# Mutating a minibinder against an AFP-like domain-containing protein

The target was an AFP-like domain-containing protein from a marine sediment metagenome.

Target sequence: MAYFALEPNELKEMIKNIRDTELALGTSEKKLSKSEENLYKLARRSIIAKKNIPKGKIIEKSDLTIKRPGYGIPPKFLDIVIGRKANKDIEIDDILTWDMI

Starting binder sequence: SEEEYDLRQQLAVVRLFLRGLRKIRRKLDSGEITEEEAVEEGRVEVAKFRKNMKKVLKDMDPDDDDEENKDETVAAILKMIHALLQ

Computed backbone of the complex, before any changes:
Amino acid sequence: MAYFALEPNELKEMIKNIRDTELALGTSEKKLSKSEENLYKLARRSIIAKKNIPKGKIIEKSDLTIKRPGYGIPPKFLDIVIGRKANKDIEIDDILTWDMI
Amino acid sequence: SEEEYDLRQQLAVVRLFLRGLRKIRRKLDSGEITEEEAVEEGRVEVAKFRKNMKKVLKDMDPDDDDEENKDETVAAILKMIHALLQ
């Protein structure tokens, strides 16, 4: 069973701070737009190192996994990433970015 | 686009959760429920949010069996919502 943890008072604070006027938040609000960007990225997946990938290694499919968050190279580019040479040490669980390959 | 559709589904789940919290707040303010009862109803709303959001994440990536990563994602979204309400 997956464990889900909230900080002890976070839920109480949400209830304390929620107000009816926040129903009027639209996609054009600057704060909500940043929140929409964060929500989008959190739910998307990136290419992630499944194991350490030393500098100079030709990246193999077995080195990589796909998981959230989506701040890195999108999964649709997986075939491009496989076969590239790591230009720096990449640690297990690192989000792969284009500057690393 | 598929990205616009996915974001709309995520927002719908978030909005439903916020609407649930607003309802709890109104009941607390009116004296219908105590602070302890409000927190317990809030736990029910969090559980519904978790279930609904995990379904959205699964629909986005049907081949994704990584339940731990989905749980981590739901927690991160809840912390984002908490921060927005401060």

All structures and binding effects described here were computed, and only experiments could confirm them.

## R22→E and A76→S

The first design combined R22→E and A76→S and was predicted to weaken binding. Binder R22, in helix 1, had rested against target I18 and R19, whereas glutamate put a negative charge near target D20 and may have been repelled. In helix 3, serine kept the alanine's contact with target L42 but brought a polar hydroxyl to a hydrophobic neighbor. The starting binder remained the parent sequence.

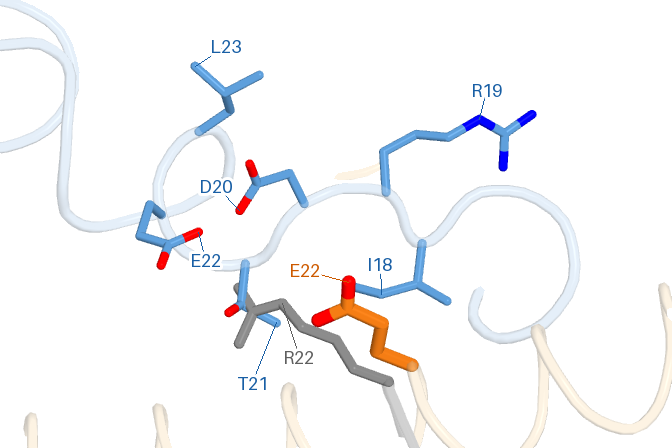
Binder mutation R22→E, with the old side chain in gray, the new one in orange and target residues including I18, R19 and D20 in blue. Here and below, any dashes link polar atoms that lie close in one sampled model; the text follows the consensus of the predictions, so the two can differ.

## Q10→I and A75→D

Together, Q10→I and A75→D were computed to be favorable. Binder position 10, in helix 1, gave up a hydrogen bond to the backbone of target L39 but still touched that leucine, plausibly a good partner for nonpolar isoleucine. In helix 3, aspartate retained the alanine's contact with target F4 and also reached A5. Either mutation could have been responsible, and both entered the parent sequence.

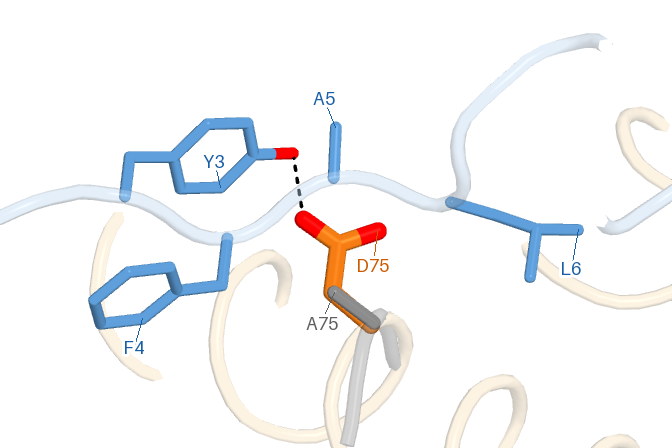
Binder mutation A75→D beside target Y3, F4, A5 and L6.

## E3→Y and M80→V

With E3→Y and M80→V, the modelled interaction got stronger. Near the start of helix 1, tyrosine lost the glutamate's salt bridge to target R44 but stayed against target Y40, where an aromatic ring may have fitted better. Binder M80, in helix 3, had touched target N38, L39 and L42, while the shorter valine met only L39. Fewer contacts were thus compatible with a better prediction. Both mutations were carried forward.

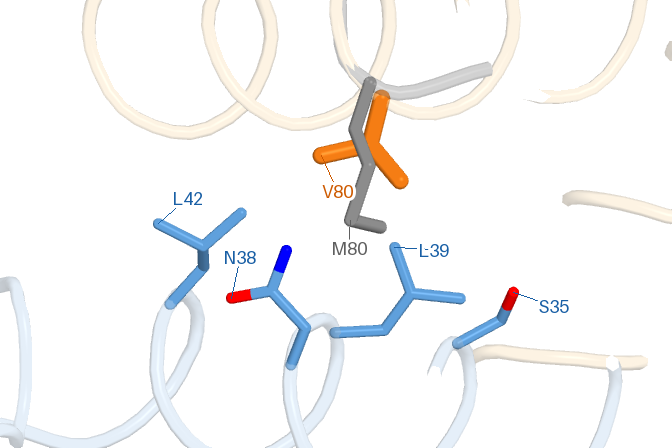
Binder mutation M80→V with target S35, N38, L39 and L42.

## D64→N and N69→I

The pair D64→N and N69→I was predicted to weaken binding sharply. Binder D64, in the loop before helix 3, had formed a salt bridge with target R68, while neutral asparagine simply lay against target R45. Binder N69, in helix 3, had touched target K67 and R68 and hydrogen-bonded to the R68 backbone; isoleucine only grazed R68. Losing these polar partners of one arginine probably explained the decline, and the pair was dropped.

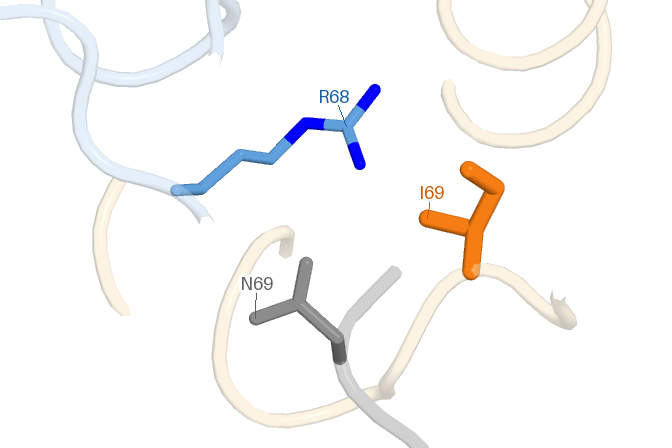
Binder mutation N69→I near target R68, with the old binder superimposed on the new pose.

## L7→N and A76→K

Introducing L7→N and A76→K left predicted binding about the same. In helix 1, binder position 7 exchanged contact with target E36 for contact with Y40 and a hydrogen bond to R44. Lysine at binder position 76 still met target L42 and touched F4 in place of Y3. The gains and losses may have balanced, and the parent sequence was retained.

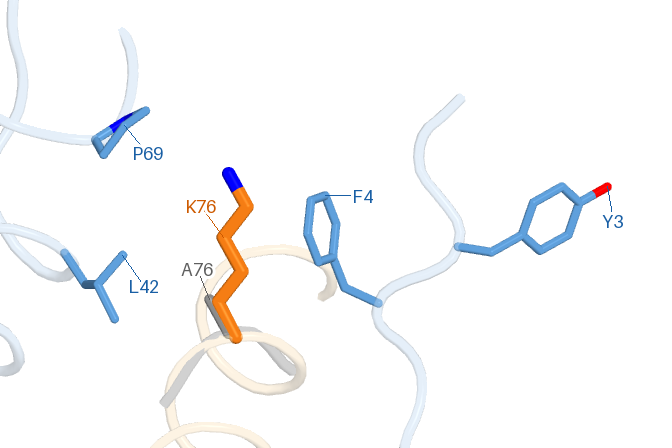
Binder mutation A76→K among target Y3, F4, L42 and P69.

## M60→Y and D75→E

A design carrying M60→Y and D75→E was expected to hurt binding. At the end of helix 2, tyrosine touched target A43 and R44 just as methionine had, but nearby binder D63 lost its salt bridge to target R45. Glutamate at binder position 75 kept target A5, lost Y3 and hydrogen-bonded to the L6 backbone. The rigid ring at position 60 may have disturbed the adjoining acidic loop. Neither mutation was kept.

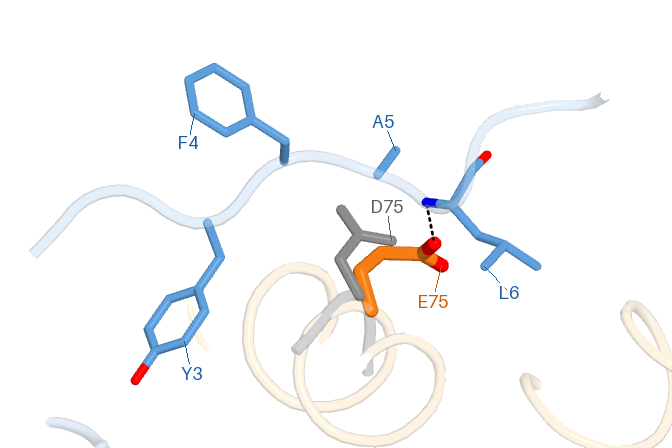
Binder mutation D75→E alongside target Y3, F4, A5 and L6.

## Y3→W and R43→Y

The modelled interaction got weaker with Y3→W and R43→Y. Tryptophan at binder position 3 preserved the contact with target Y40. Binder R43, in helix 2, had only brushed target L11, whereas tyrosine lay against P8 and L11 and hydrogen-bonded to the L6 backbone. Binder M60 lost touch with target R44, but the contacts offered no clear explanation overall. The parent sequence stood.

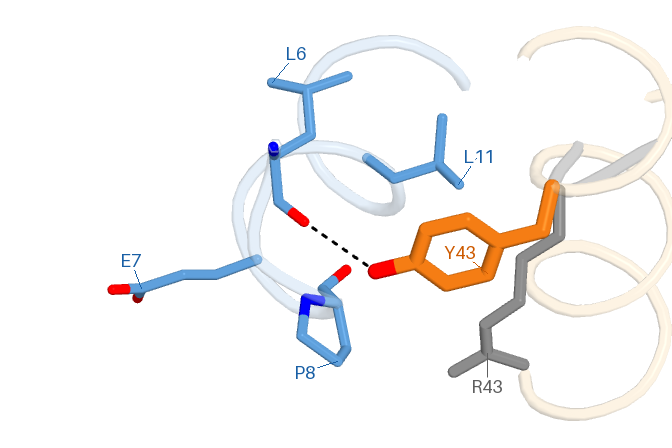
Binder mutation R43→Y next to target L6, E7, P8 and L11.

## D6→S and T73→A

Two smaller side chains, from D6→S and T73→A, were predicted to strengthen binding. Binder D6, in helix 1, had made only glancing contact with target Y40 and R44, while serine settled against Y40. In helix 3, alanine kept the threonine's contact with target R68, and binder N69 gained a further hydrogen bond to that arginine. Trimming position 73 may have made room for this, although its effect was not isolated. This design became the parent sequence.

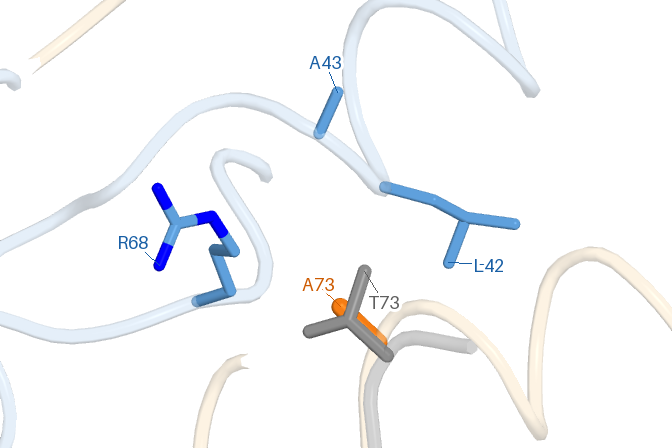
Binder mutation T73→A near target L42, A43 and R68.

## L7→I and R15→Q

The combination of L7→I and R15→Q was computed to be unfavorable. Isoleucine at binder position 7 kept target E36 and added Y40. Further along helix 1, binder R15 had formed a salt bridge with target E29 and leaned on L32; glutamine lost the bridge and scarcely reached the leucine. Arginine's charge and length probably both mattered here. The mutations were discarded.

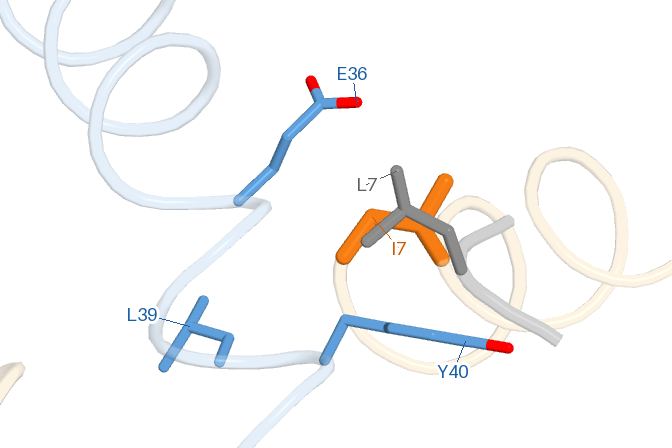
Binder mutation L7→I with target E36, L39 and Y40.

## E72→N and Q86→E

Predicted binding hardly changed with E72→N and Q86→E. In helix 3, binder E72 had skimmed target M1 and Y3, and asparagine made firmer contact with Y3. At the binder's C-terminus, glutamate lost the glutamine's hydrogen bond to target N17 and approached the like-charged E13, while its backbone hydrogen-bonded to target K31. These effects may have cancelled, and the parent sequence was unchanged.

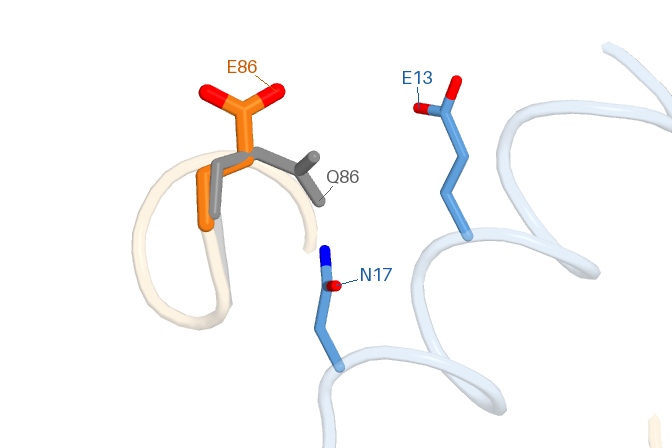
Binder mutation Q86→E near target E13 and N17.

## L21→V and V39→W

Next, L21→V and V39→W were computed to be roughly neutral. In helix 1, binder position 21 kept target I18 and traded M14 for I15, remaining among hydrophobic partners. Binder V39, in helix 2, had touched target K12, and tryptophan extended to P8 and L11 as well. The broader contact came with no net predicted benefit, so neither mutation was adopted.

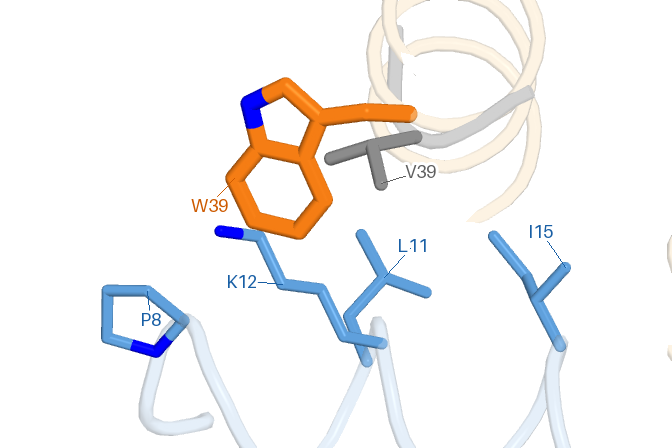
Binder mutation V39→W beside target P8, L11, K12 and I15.

## Y3→L and M60→W

Making Y3→L and M60→W weakened the modelled interaction. Leucine at binder position 3 still touched target Y40, but without an aromatic ring. Tryptophan at binder position 60 kept target Y40, A43 and R44 but lost the backbone hydrogen bond that M60 had made to R44. As with the earlier tyrosine, a ring may have fitted this site less well than flexible methionine. The parent sequence was kept.

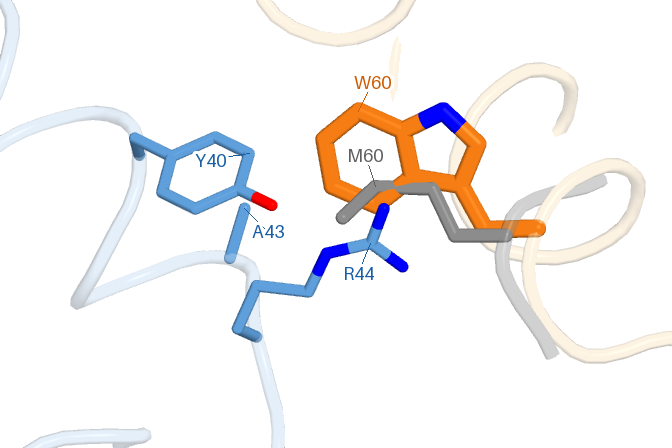
Binder mutation M60→W against target Y40, A43 and R44.

## V14→R and D61→Q

The mutations V14→R and D61→Q were expected to hurt binding. In helix 1, arginine replaced the valine's contact with target L32 by a salt bridge to E36, while binder L11 and R15 also lost L32. Binder D61, in the loop, had made salt bridges with target R44, R45 and R68; glutamine held only R45, through contact and a hydrogen bond. Removing an acid from this arginine cluster was probably costly. Both mutations were set aside.

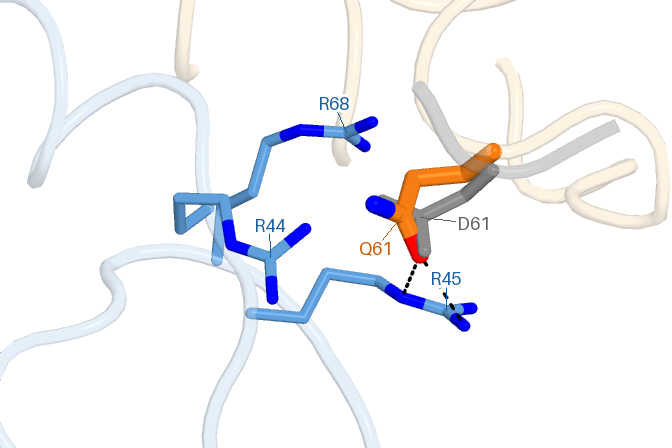
Binder mutation D61→Q among target R44, R45 and R68.

## D64→N and I77→Q

Pairing D64→N with I77→Q gave a design computed to be unfavorable. Binder position 64 again lost its salt bridge to target R68 and now only skirted R45 and R68. In helix 3, glutamine kept the isoleucine's contacts with target L39 and L42 and hydrogen-bonded to the L39 backbone. The lost charge and the polar amide among leucines were both plausible costs. The parent sequence stayed in place.

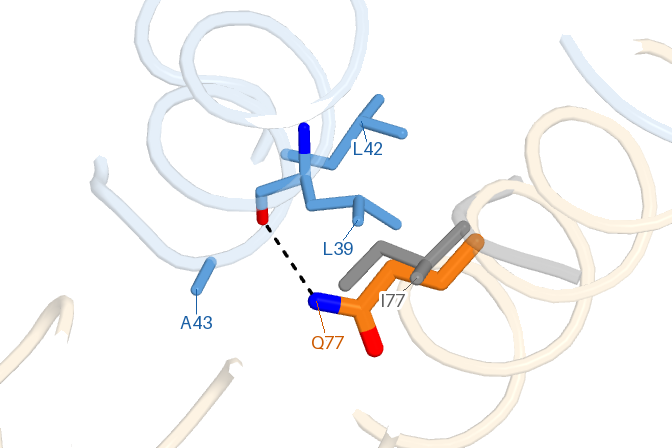
Binder mutation I77→Q next to target L39, L42 and A43.

## V14→W and L18→F

A much weaker interaction was modelled for V14→W and L18→F, both in helix 1. Tryptophan touched target L39 instead of the valine's partner L32, and phenylalanine kept target I18 while adding L25. Binder L11 and R15 lost L32, and binder R22 lost its salt bridge to target D20. The bulky rings may have displaced the helix, consistent with the loss of L32 when position 14 was arginine. Neither was carried forward.

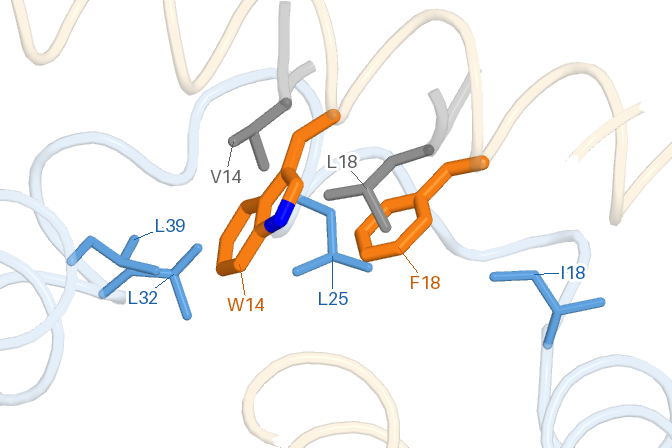
Binder mutations L18→F and V14→W with target I18, L25, L32 and L39.

## R22→Y and R25→V

Replacing helix 1 arginines through R22→Y and R25→V was predicted to weaken binding. Binder R22 had lain across target I18, R19, D20 and L25, with a salt bridge to D20; tyrosine only grazed I18. Valine at binder position 25 touched target I15, I18 and R19 and removed a like-charge pairing with R19, but lost the hydrogen bonds to the I15 and K16 backbone. Binder R26 also lost its bridge to target D20. These polar losses probably dominated, and the pair was dropped.

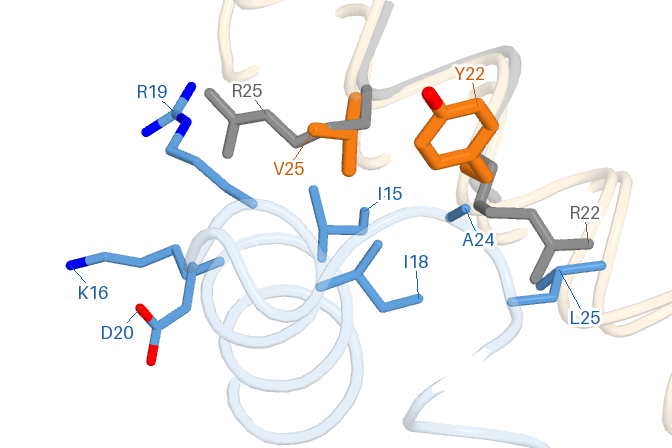
Binder mutations R25→V and R22→Y near target I15, K16, I18, R19, D20 and L25.

## R43→A and D66→P

The design with R43→A and D66→P was computed to be unfavorable. Binder R43 now rested against target L11 in the parent sequence, and alanine hardly reached it. In the loop, binder D66 had brushed target K67, whereas proline made no lasting target contact. Proline restricts the backbone and may have reshaped the loop, since binder D64 lost contact with target R45. The parent sequence was retained.

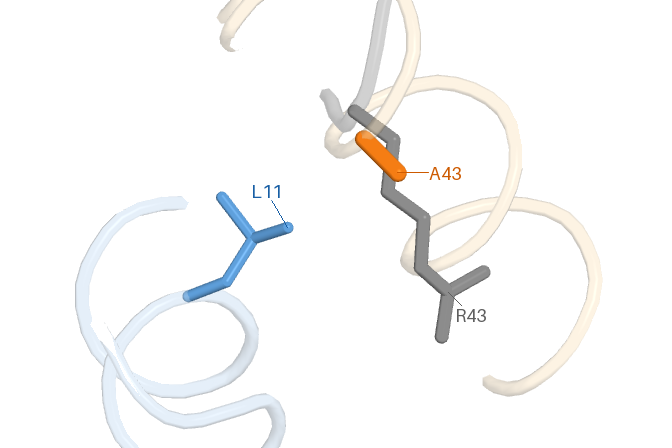
Binder mutation R43→A beside target L11.

## The final design

The best design carried E3→Y, D6→S, Q10→I, T73→A, A75→D and M80→V. Its interface was modelled with confidence, and it was predicted to bind far better than the starting binder.

Final binder sequence: SEYEYSLRQILAVVRLFLRGLRKIRRKLDSGEITEEEAVEEGRVEVAKFRKNMKKVLKDMDPDDDDEENKDEAVDAILKVIHALLQ

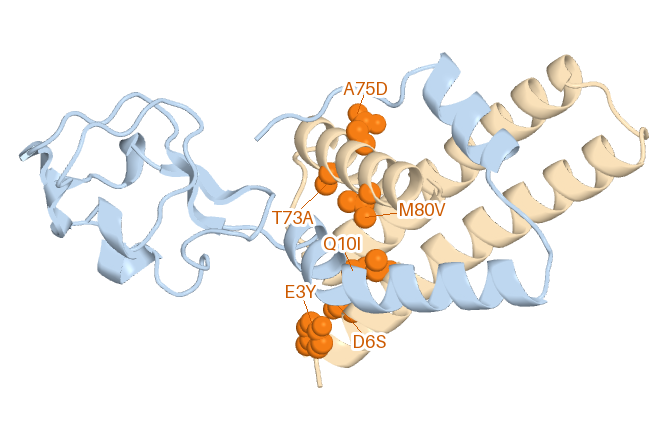
The whole final complex, with the target in pale blue, the binder in pale orange and side chains that differ from the start as orange spheres.

## What the predictions favored

Because mutations came in pairs, preferences at single positions remained inferences.

The predictions favored acidic and polar partners for the target's R44, R45 and R68, supplied by binder D61, D64 and N69, with a small alanine nearby at 73. Elsewhere they favored arginine: binder R15 for target E29, R22 and R26 for target D20, and R25 for the backbone of target I15 and K16.

Hydrophobic target surfaces were best matched by nonpolar side chains of moderate size. Binder L11 and V14 covered target L32; binder L18, L21 and L85 gathered around target I18; and binder A76, I77 and V80 covered target L39 and L42. Target Y40 was met by tyrosine at binder position 3, serine at 6 and flexible methionine at 60.

The predictions argued against neutralizing the loop acids, replacing the arginines at binder positions 15, 22, 25 or 43, and placing bulky rings at 14, 18 or 60. They favored preserving the charge pairs and close fit, since an added contact or hydrogen bond often came without any predicted gain in binding.